# Fitting a nanobody to an Arabidopsis protein

The surface this nanobody covers combines an exposed loop with two helical stretches, mixing hydrophobic side chains with acidic glutamates. It belongs to the probable RNA 3'-terminal phosphate cyclase-like protein of Arabidopsis thaliana. All structures and binding outcomes here are computed predictions, not measurements.

Target sequence: MVMMKKMKGSQSFRQRLLLSTLSSTPISIDEIRADETIPGLRPHEVNLLRLLEIVTDDAVVDINETGTRLKYKPGTIVGGKNLVHSCSLSRSIGYYLEPLLLLGLFGKKPLSIRLKGITNDPRDASVDTFRSTTLNIIKRFGVPAEDLELKIEARGVAPNGGGEVLLTVPNIKTLSAVHWVEEGMVKKIRGTTFSTRVTSDFEHSMRFAARGIFNNLLPDVHIFQDHRAGAQAGKSPGYGISLAAETTTGCFISADTTVSCERPDETGELDVEKKERSPAEDTGVEVASWLLQEIEKGGVVDSTHQGLLFLLCALSEQDVSKVRVGTLSPYAVETLRNIKEFLGVKFAIKPDPLTGTVILKCTGSGLINLSRKLS

Starting nanobody: EVQLVESGGGLVQPGRSLTLSCAASGFTFSSYAYGWYRQAPGKQRELVAAISGGSTLYADSVKGRFTISRDNAKNSIYLQMNSLRPEDTALYYCARGRKYFVTEFDYWGQGTQVTVSS

Modelled complex:
């Protein structure tokens, strides 16, 4: 008799699967969008389950006919190299990168996987943000810097994608606890604009507008242009901008967005109405302003990375981690609930009224990669 | 209205100490970063020290000798200057800027003169 953790609804699907797999906890999820016009799992959610079958051994996935019920028995995380996965086009590659980064750390072998799909989409963090910010957060927990890498081989945007990245993740034994409370001050801003199947003038416009905002704040600002043509441009027209601020203490704060003509909804169906695109100048101003807002919130990470930060703290060795963040995002609060549910880790939360930030502390669960193979 | 008023400057002998103060009013004190800048005759204005959130930053020329601090209850910023040298002679400005940034301050005080000579 297998004891399954019983859950309901579509919320937290990605984290439930991630934590189920890391904790070896079978789960049963009922009532997945049962009341909606199109019920059940979305294409990107089914696709995530296929990805888990690729990177683990002996996972059991049982989905009912309508997709409204899932029984998931996690497998053993293996990793491996020369893996290839075609991501669903209903969400970007970033949807899949978030759980993969954590799963790959606890695999039997190092992970090297090629992901095909949409590299840039506003619903998920872009591959640029993963490379500039997300990987640096993970490295602070004792992950070897040289072996954790994301290469952007081709770019792709909604609706047809055509992008490709290569992710490498080292397998480790444990994550280190952290004492990470000093934000520092912004010392430089770096960014990347991209364009696919549109004029590269959009990149110039976004870059010029963003620099106009930053020129009054600091001298060290550099935004690279990444115009893609031919096979590397994917299959759909689009453009976007990703920005990251680096602080004097090594914190990274980021913001990004992407503009495309058409974007499939979460059911995989295209929006048949053409949407008016924002002028490229407005896109540049918007992302620059968003970056400044994230910086002003304080904390060692931006609001979109709070969930990852807490997952890393909770998975780390049985020692105390202490981190400072700005206002907790709804996703971060949900993450804290899921961590408690699956790992039994509770965070002490203490507001710091002098700075307007929040300190979180926990004792990590002490996850150890017992199946790790050296070499 | 925004006001930054420096005080505490004066004539001091080399090796002695001086504390500069900057009283802020007309805005929410905790929402900004603050810096002390100095400008010696014939030279460009340079950053001496900055404070924002839980972090401080110092110019290499003053590290170990100067300390920036703030008192949120008094809406004030301080610069403790120890082991003063003749090359520290300058007009010292308090400045306000965007939180977590160390350059491009948007409002400046009038300055207070510090002269270090025997």
């Amino acid at each position: 008799m297998v004891m399954m953790k019983k859950m309901k609804g579509s919320q937290s699907f990605r984290q439930r699967l991630l934590l189920s797999t890391l904790s070896s906890t079978p789960i049963s999820i009922d009532e997945i969008r049962a009341d909606e016009t199109i019920p059940g799992l979305r294409p990107h959610e089914v696709n995530l389950l296929r990805l888990l079958e690729i990177v683990t051994d002996d996972a059991v996935v049982d989905i009912n006919e309508t997709g409204t019920r899932l029984k998931y028995k996690p497998g053993t995380i293996v990793g491996g190299k020369n893996l290839v996965h075609s991501c669903s086009l209903s969400r970007s590659i970033g949807y899949y990168l978030e759980p993969l980064l954590l799963l790959g750390l606890f695999g039997k072998k190092p992970l090297s996987i090629r992901l095909k799909g949409i590299t840039n989409d506003p619903r998920d963090a872009s591959v640029d943000t993963f490379r500039s910010t997300t990987l640096n957060i993970i490295k602070r927990f004792g992950v070897p810097a040289e072996d954790l890498e994301l290469k952007i081989e081709a770019r792709g945007v909604a609706p047809n994608g055509g992008g490709e990245v290569l992710l490498t993740v080292p397998n480790i034994k444990t994550l280190s606890a952290v004492h990470w409370v000093e934000e520092g001050m912004v010392k430089k801003i770096r960014g990347t604009t991209f364009s696919t199947r549109v004029t590269s003038d959009f990149e110039h416009s976004m870059r010029f507008a963003a620099r106009g905002i930053f020129n009054n704040l600091l001298p060290d600002v550099h935004i690279f242009q990444d115009h893609r043509a031919g096979a590397q441009a994917g299959k759909s027209p689009g453009y976007g901008i990703s920005l990251a601020a680096e602080t004097t203490t090594g914190c990274f704060i980021s913001a990004d967005t992407t503009v495309s003509c058409e974007r499939p909804d979460e059911t995989g169906e295209l929006d048949v109405e053409k949407k008016e695109r924002s002028p490229a100048e407005d896109t540049g101003v918007e992302v620059a302003s968003w970056l400044l807002q994230e910086i002003e919130k304080g904390g060692v990470v931006d609001s979109t990375h709070q969930g990852l930060l807490f997952l890393l703290c909770a998975l780390s060795e049985q020692d105390v981690s202490k981190v400072r963040v700005g206002t907790l995002s709804p996703y971060a609060v949900e993450t804290l609930r899921n961590i408690k549910e699956f790992l039994g880790v509770k965070f002490a939360i203490k507001p710091d009224p002098l700075t307007g930030t929040v300190i979180l502390k926990c004792t990590g669960s002490g996850l150890i990669n017992l199946s790790r193979k050296l070499s | 209205e925004v006001q930054l008023v420096e005080s505490g400057g004066g004539l001091v002998q080399p090796g002695r100490s001086l504390t500069l103060s900057c009283a802020a009013s007309g805005f929410t004190f905790s929402s900004y970063a603050y810096g002390w800048y100095r400008q010696a005759p014939g030279k460009q204005r340079e950053l001496v020290a900055a404070i924002s959130g839980g972090s401080t930053l110092y110019a290499d020329s003053v590290k170990g000798r100067f300390t920036i601090s703030r008192d949120n209850a008094k809406n004030s910023i301080y610069l403790q200057m120890n082991s003063l040298r003749p090359e520290d002679t300058a007009l010292y400005y308090c400045a306000r800027g965007r939180k977590y940034f160390v350059t491009e301050f948007d409002y400046w005080g009038q300055g207070t003169q510090v002269t270090v000579s025997s």

Numbering runs sequentially along each chain, without an antibody scheme. Residues named below 119 are the binder's, and those above 180 are the target's. Each candidate mutates the best design so far and is compared with it.

## Met185 and the stretch around Leu217

How would you describe the impact of S52A+L57I+E104Y on binding?

Prediction: Negative, most likely. In CDR2, Ala52 keeps serine's contact with target Met185 and Ile57 closes in on it, while Ala50 loses touch. In CDR3, Tyr104 retains glutamate's contacts with Asn216 and Leu217 and adds Leu218. These shifts do not reveal which mutation causes the setback.

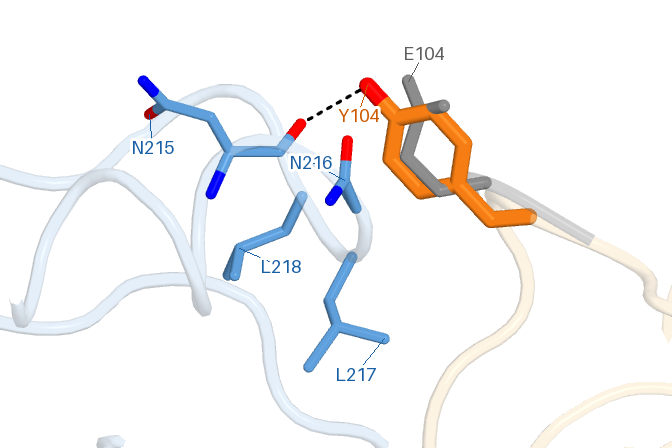
E104Y beside target Asn216, Leu217 and Leu218, with the old side chain gray, the new one orange and target residues blue. These views use one predicted model apiece and draw its polar contacts as dashes; only those that persist from model to model count as bonds in the text.

With L57I+T103Y+E104S, would the binder hold the target more firmly?

Prediction: No, about as firmly as before. Tyr103 gives up threonine's hydrogen bond to the target's Leu217 backbone but lies against Leu218 as well as Pro219. The short Ser104 keeps Leu217 and loses Asn216, while Ile57 meets Met185. Gains and losses may cancel.

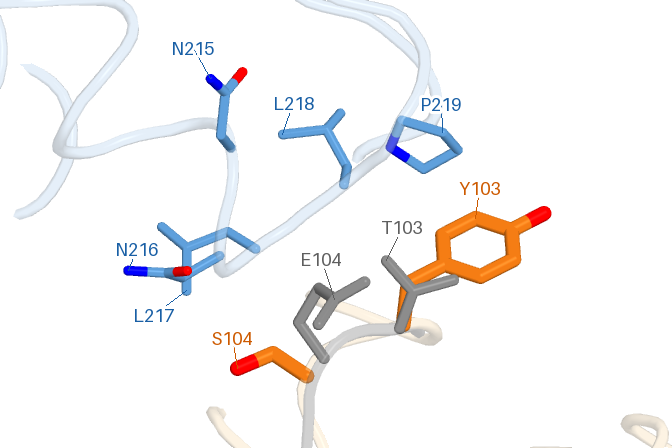
T103Y+E104S along the target stretch from Asn215 to Pro219.

How does A33V+E104Y+Y107S rate as a change to binding?

Prediction: Slightly beneficial, most likely. Val33 in CDR1 reaches target Met185, which alanine does not, and Tyr104 extends glutamate's contacts to Leu218 and Pro219, plausible partners for an aromatic ring. Thr103 trades its hydrogen bond to Leu217 for contact with Leu218, Ala50 leaves Met185, and position 107 stays off the interface. All three mutations carry forward.

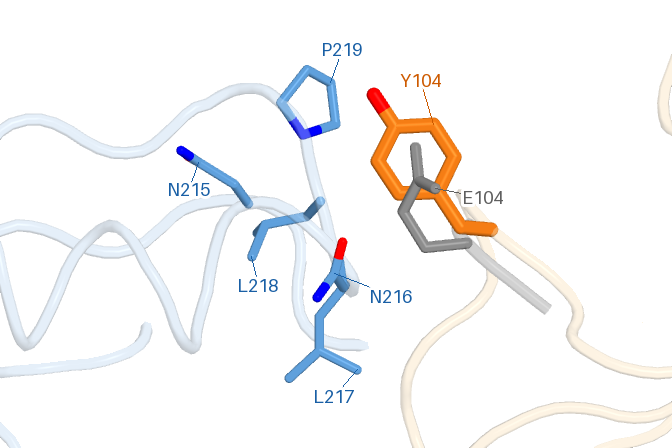
E104Y with target Asn216, Leu217, Leu218 and Pro219.

## From the Val186 patch to CDR1

What impact does S55L+K99Q+F101W have on binding?

Prediction: Strongly negative, most likely. The binder cannot be placed reliably, so only the old contacts offer clues. Leucine lacks the hydroxyl that Ser55 offers to the target's Gly184 backbone, and tryptophan may crowd the hydrophobic patch where Phe101 meets Val186, Leu217, Leu218, Leu292 and Ile295. Lys99 only grazes the target.

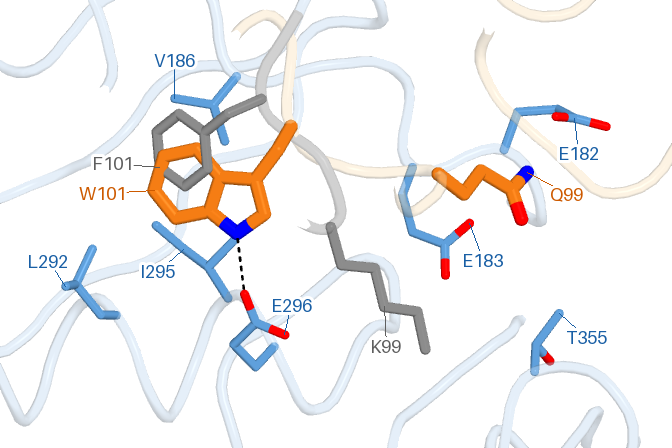
F101W+K99Q near target Val186, Leu292, Ile295, Glu296 and Thr355.

Would V33A+G35A+S107Y make the binder hold on more firmly?

Prediction: Yes, more firmly. Positions 33 and 107 return to their starting residues, and both position 33 and Ser52 lose contact with target Met185. Neither 35 nor 107 steadily touches the target before or after, so the contacts leave the gain unexplained. Alanine is less flexible than glycine and might steady CDR1. The best design so far now carries G35A+E104Y.

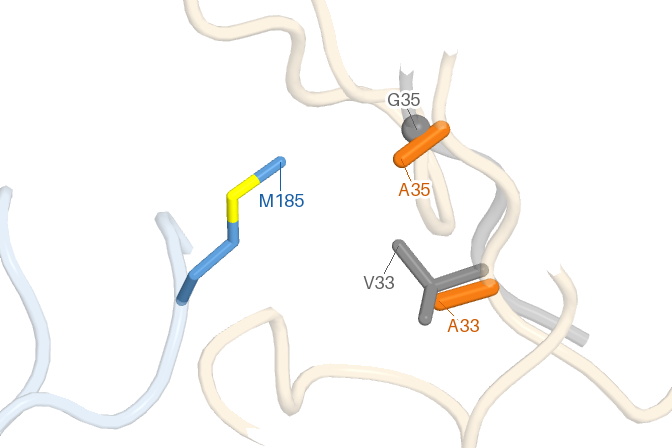
V33A+G35A shown with target Met185.

## CDR2 and the loop around Gly184

How would you describe the effect of A35G+S55A+L57I on binding?

Prediction: Negative, most likely. Ala55 still rests against target Gly184 and Met185 but cannot make serine's hydrogen bond to the Gly184 backbone. Ile57 keeps Met185, Ser52 regains it, and Tyr104 loses Pro219. The missing bond may matter, though so may glycine at 35, away from the interface.

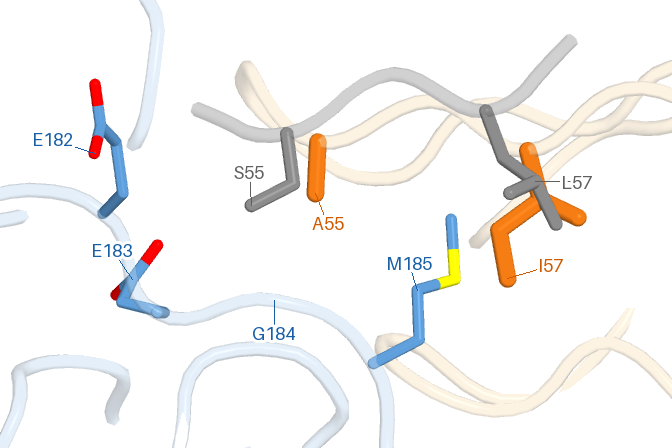
S55A+L57I beside target Glu183, Gly184 and Met185.

Given A35G+S55T, would the binder grip more firmly?

Prediction: No, less firmly. Threonine preserves the hydroxyl and its bond to target Gly184, while Ser52 gains Met185 and framework Asn72 gains Leu354. In CDR3, however, Phe101 loses Leu218 and Tyr104 loses Pro219. Either threonine's extra methyl or the flexible Gly35 could be altering how the binder sits.

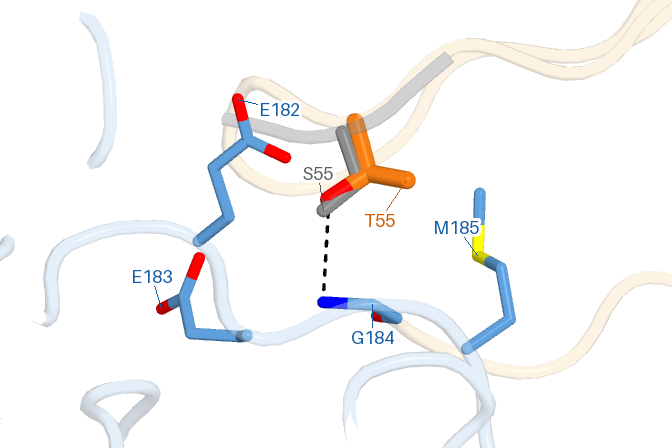
S55T beside the target loop from Glu182 to Met185.

How would you rate S31N+A35G+L57I for binding?

Prediction: Neutral, most likely. CDR1 positions 31 and 35 make no lasting target contact in either form. Ile57 touches Met185 as leucine does, and Ser52 joins it. Glycine at 35 therefore does not always bring a net penalty, although another mutation could be compensating.

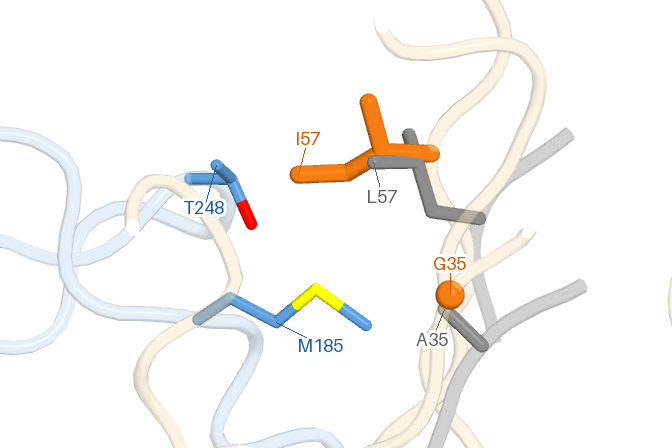
L57I+A35G with target Met185 and Thr248.

## The base of CDR3

What is the impact of F105M+Y107V on binding?

Prediction: Positive, most likely. Two aromatic side chains give way to smaller ones, and neither position steadily contacts the target before or after. Elsewhere, Ser55 gains hydrogen bonds to the backbone and side chain of target Glu183, Ser52 meets Met185, and Thr103 loses Leu218. The effect is presumably indirect, perhaps through how CDR3 rests on the nanobody. Both mutations are kept.

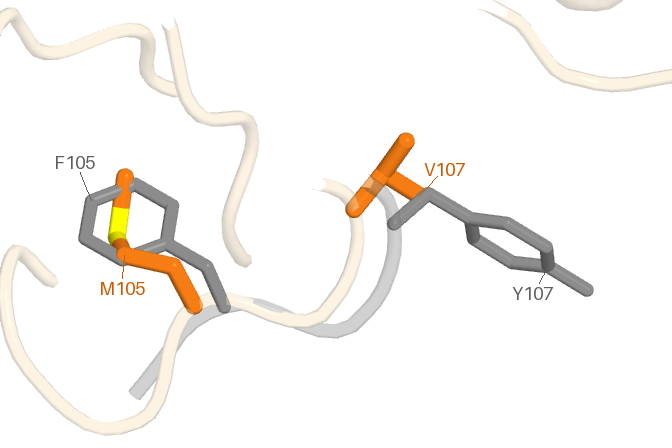
F105M+Y107V, with no target residue near enough to draw.

## Around Met185 and Thr248

Would the binder hold more firmly with A35G+L57V?

Prediction: No, less firmly. Leu57 spans target Met185 and Thr248, whereas the shorter valine reaches only Met185. Lys99 picks up contact with Glu296. The reduced reach is a plausible cost, but it cannot be separated from any indirect effect of Gly35.

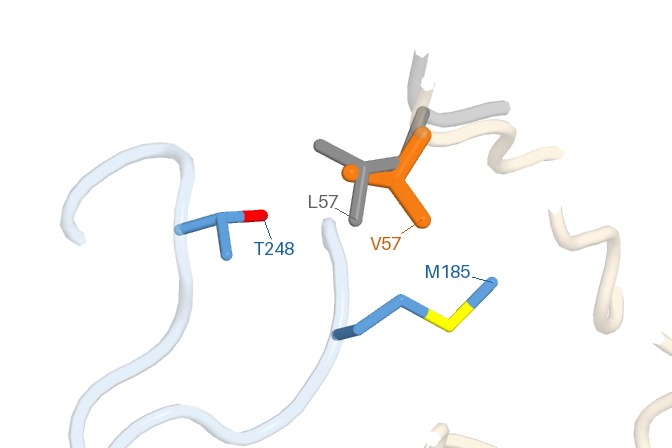
L57V beside target Met185 and Thr248.

How does A35G+S52T+L57I rate for binding?

Prediction: Very harmful, most likely. Thr52 and Ile57 both keep target Met185, and Ala50 gains it, but position 57 loses Thr248. Gly54 and Ser55 also lose their hydrogen bonds to Glu183. Threonine and isoleucine branch close to the backbone and may, together with Gly35, shift CDR2 out of its bonding geometry.

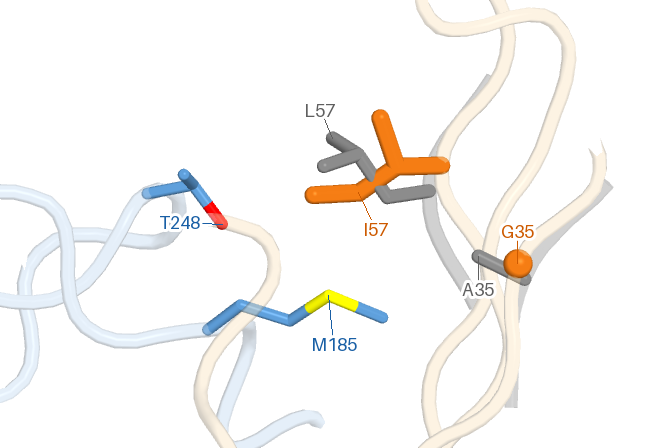
L57I+A35G shown alongside target Met185 and Thr248.

## CDR3 between Glu183 and Ile295

How would you describe the impact of S52F+K99Q+Y100I on binding?

Prediction: Strongly negative, most likely. No dependable model of the complex emerges. Tyr100 normally hydrogen-bonds to target Glu183, lies against Ile295, Glu296 and Gly298, and pairs backbones with Val186. Isoleucine offers neither its ring nor its hydroxyl. Phenylalanine may also overfill Ser52's place beside Met185, while Lys99 has little contact to lose.

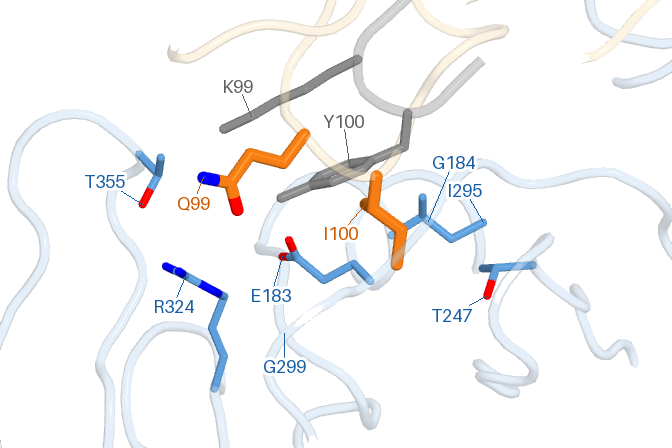
Y100I+K99Q near target Glu183, Gly184, Ile295 and Thr355.

With F101V alone, would the binder hold on more firmly?

Prediction: Yes, slightly more firmly. Valine keeps target Val186 and Leu217 but gives up Leu292 and Ile295. Tyr104 gains a backbone-to-backbone hydrogen bond with Leu217 as Thr103 loses its own bond there. Thr103 also meets Leu218, and Lys99 meets Glu296. A smaller hydrophobic side chain may let the surrounding loop settle better. F101V carries forward.

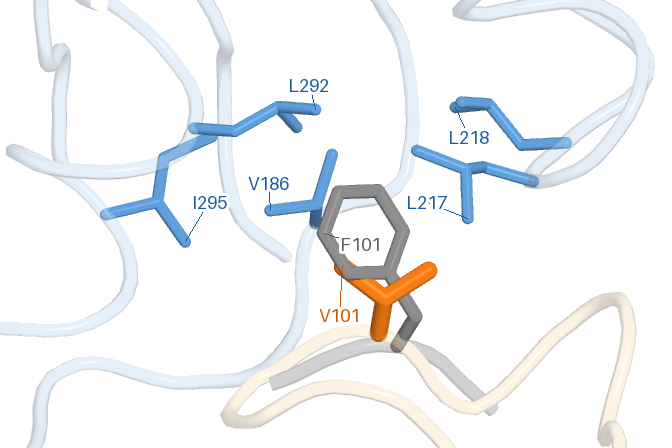
F101V among target Val186, Leu217, Leu218, Leu292 and Ile295.

How would you rate Y100K+V101W as a change to binding?

Prediction: Very harmful, most likely. The binder's position becomes too uncertain to read new contacts. Lysine might seem to suit target Glu183 and Glu296, but it lacks the flat ring that Tyr100 lays against them. Tryptophan may again be too bulky for the site by Val186 and Leu217. Either mutation could be responsible.

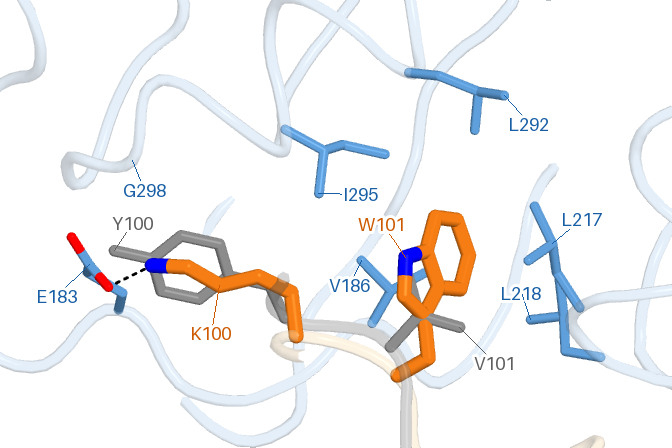
Y100K+V101W with target Glu183, Val186, Leu217 and Ile295.

What effect does S52R+G54H+Y100H have on binding?

Prediction: Strongly negative, most likely. Again there is no trustworthy bound arrangement. Large side chains replace Ser52, beside target Met185, and Gly54, whose backbone bonds to Glu183, possibly crowding CDR2. Histidine keeps a ring at 100 but is shorter than tyrosine and may miss its bond to Glu183. The individual effects remain unresolved.

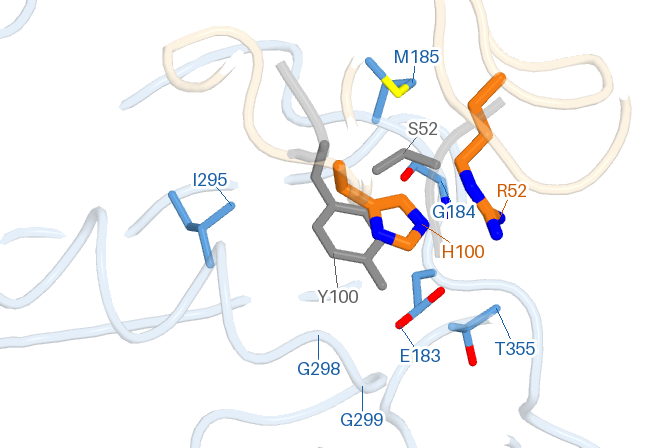
Y100H+S52R near target Glu183, Met185, Ile295 and Gly298.

## The whole interface

The best design overall carries G35A+F101V+E104Y+F105M+Y107V. It is predicted to bind far better than the starting nanobody, with a confidently modelled interface.

Final sequence: EVQLVESGGGLVQPGRSLTLSCAASGFTFSSYAYAWYRQAPGKQRELVAAISGGSTLYADSVKGRFTISRDNAKNSIYLQMNSLRPEDTALYYCARGRKYVVTYMDVWGQGTQVTVSS

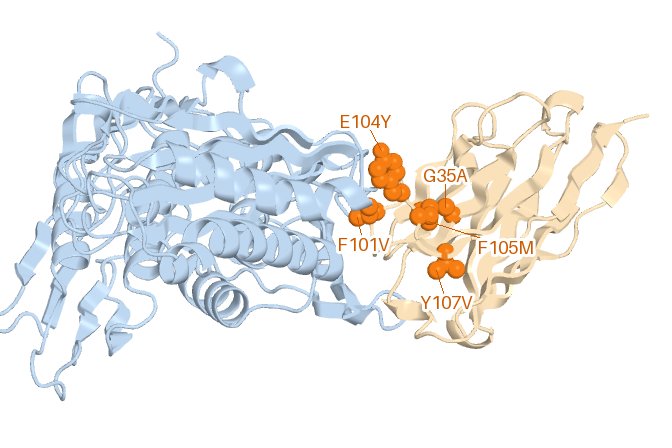
The final complex, with the target pale blue, the binder pale orange and side chains that differ from the start as orange spheres.

The predictions favor a CDR3 that bridges the target's loop and helices. Tyr100 links Glu183 and Val186 to the Ile295 helix, and Arg98, never mutated, forms a salt bridge with Glu296. Position 101 suits a compact hydrophobic residue, with valine slightly ahead of phenylalanine. Tyr104 covers Asn215 through Pro219, though its contribution is never isolated.

In CDR2, they favor small residues at 52 and 54, serine at 55 to hydrogen-bond with Glu183 and Gly184, and leucine at 57 to span Met185 and Thr248. Away from the interface, Ala35 and the pair Met105 and Val107 accompany predicted gains.

They argue against replacing Tyr100, putting tryptophan at 101, or adding bulk at 52, 54 or 55, and usually against glycine at 35. Each of these cautions rests on candidates with several mutations at once.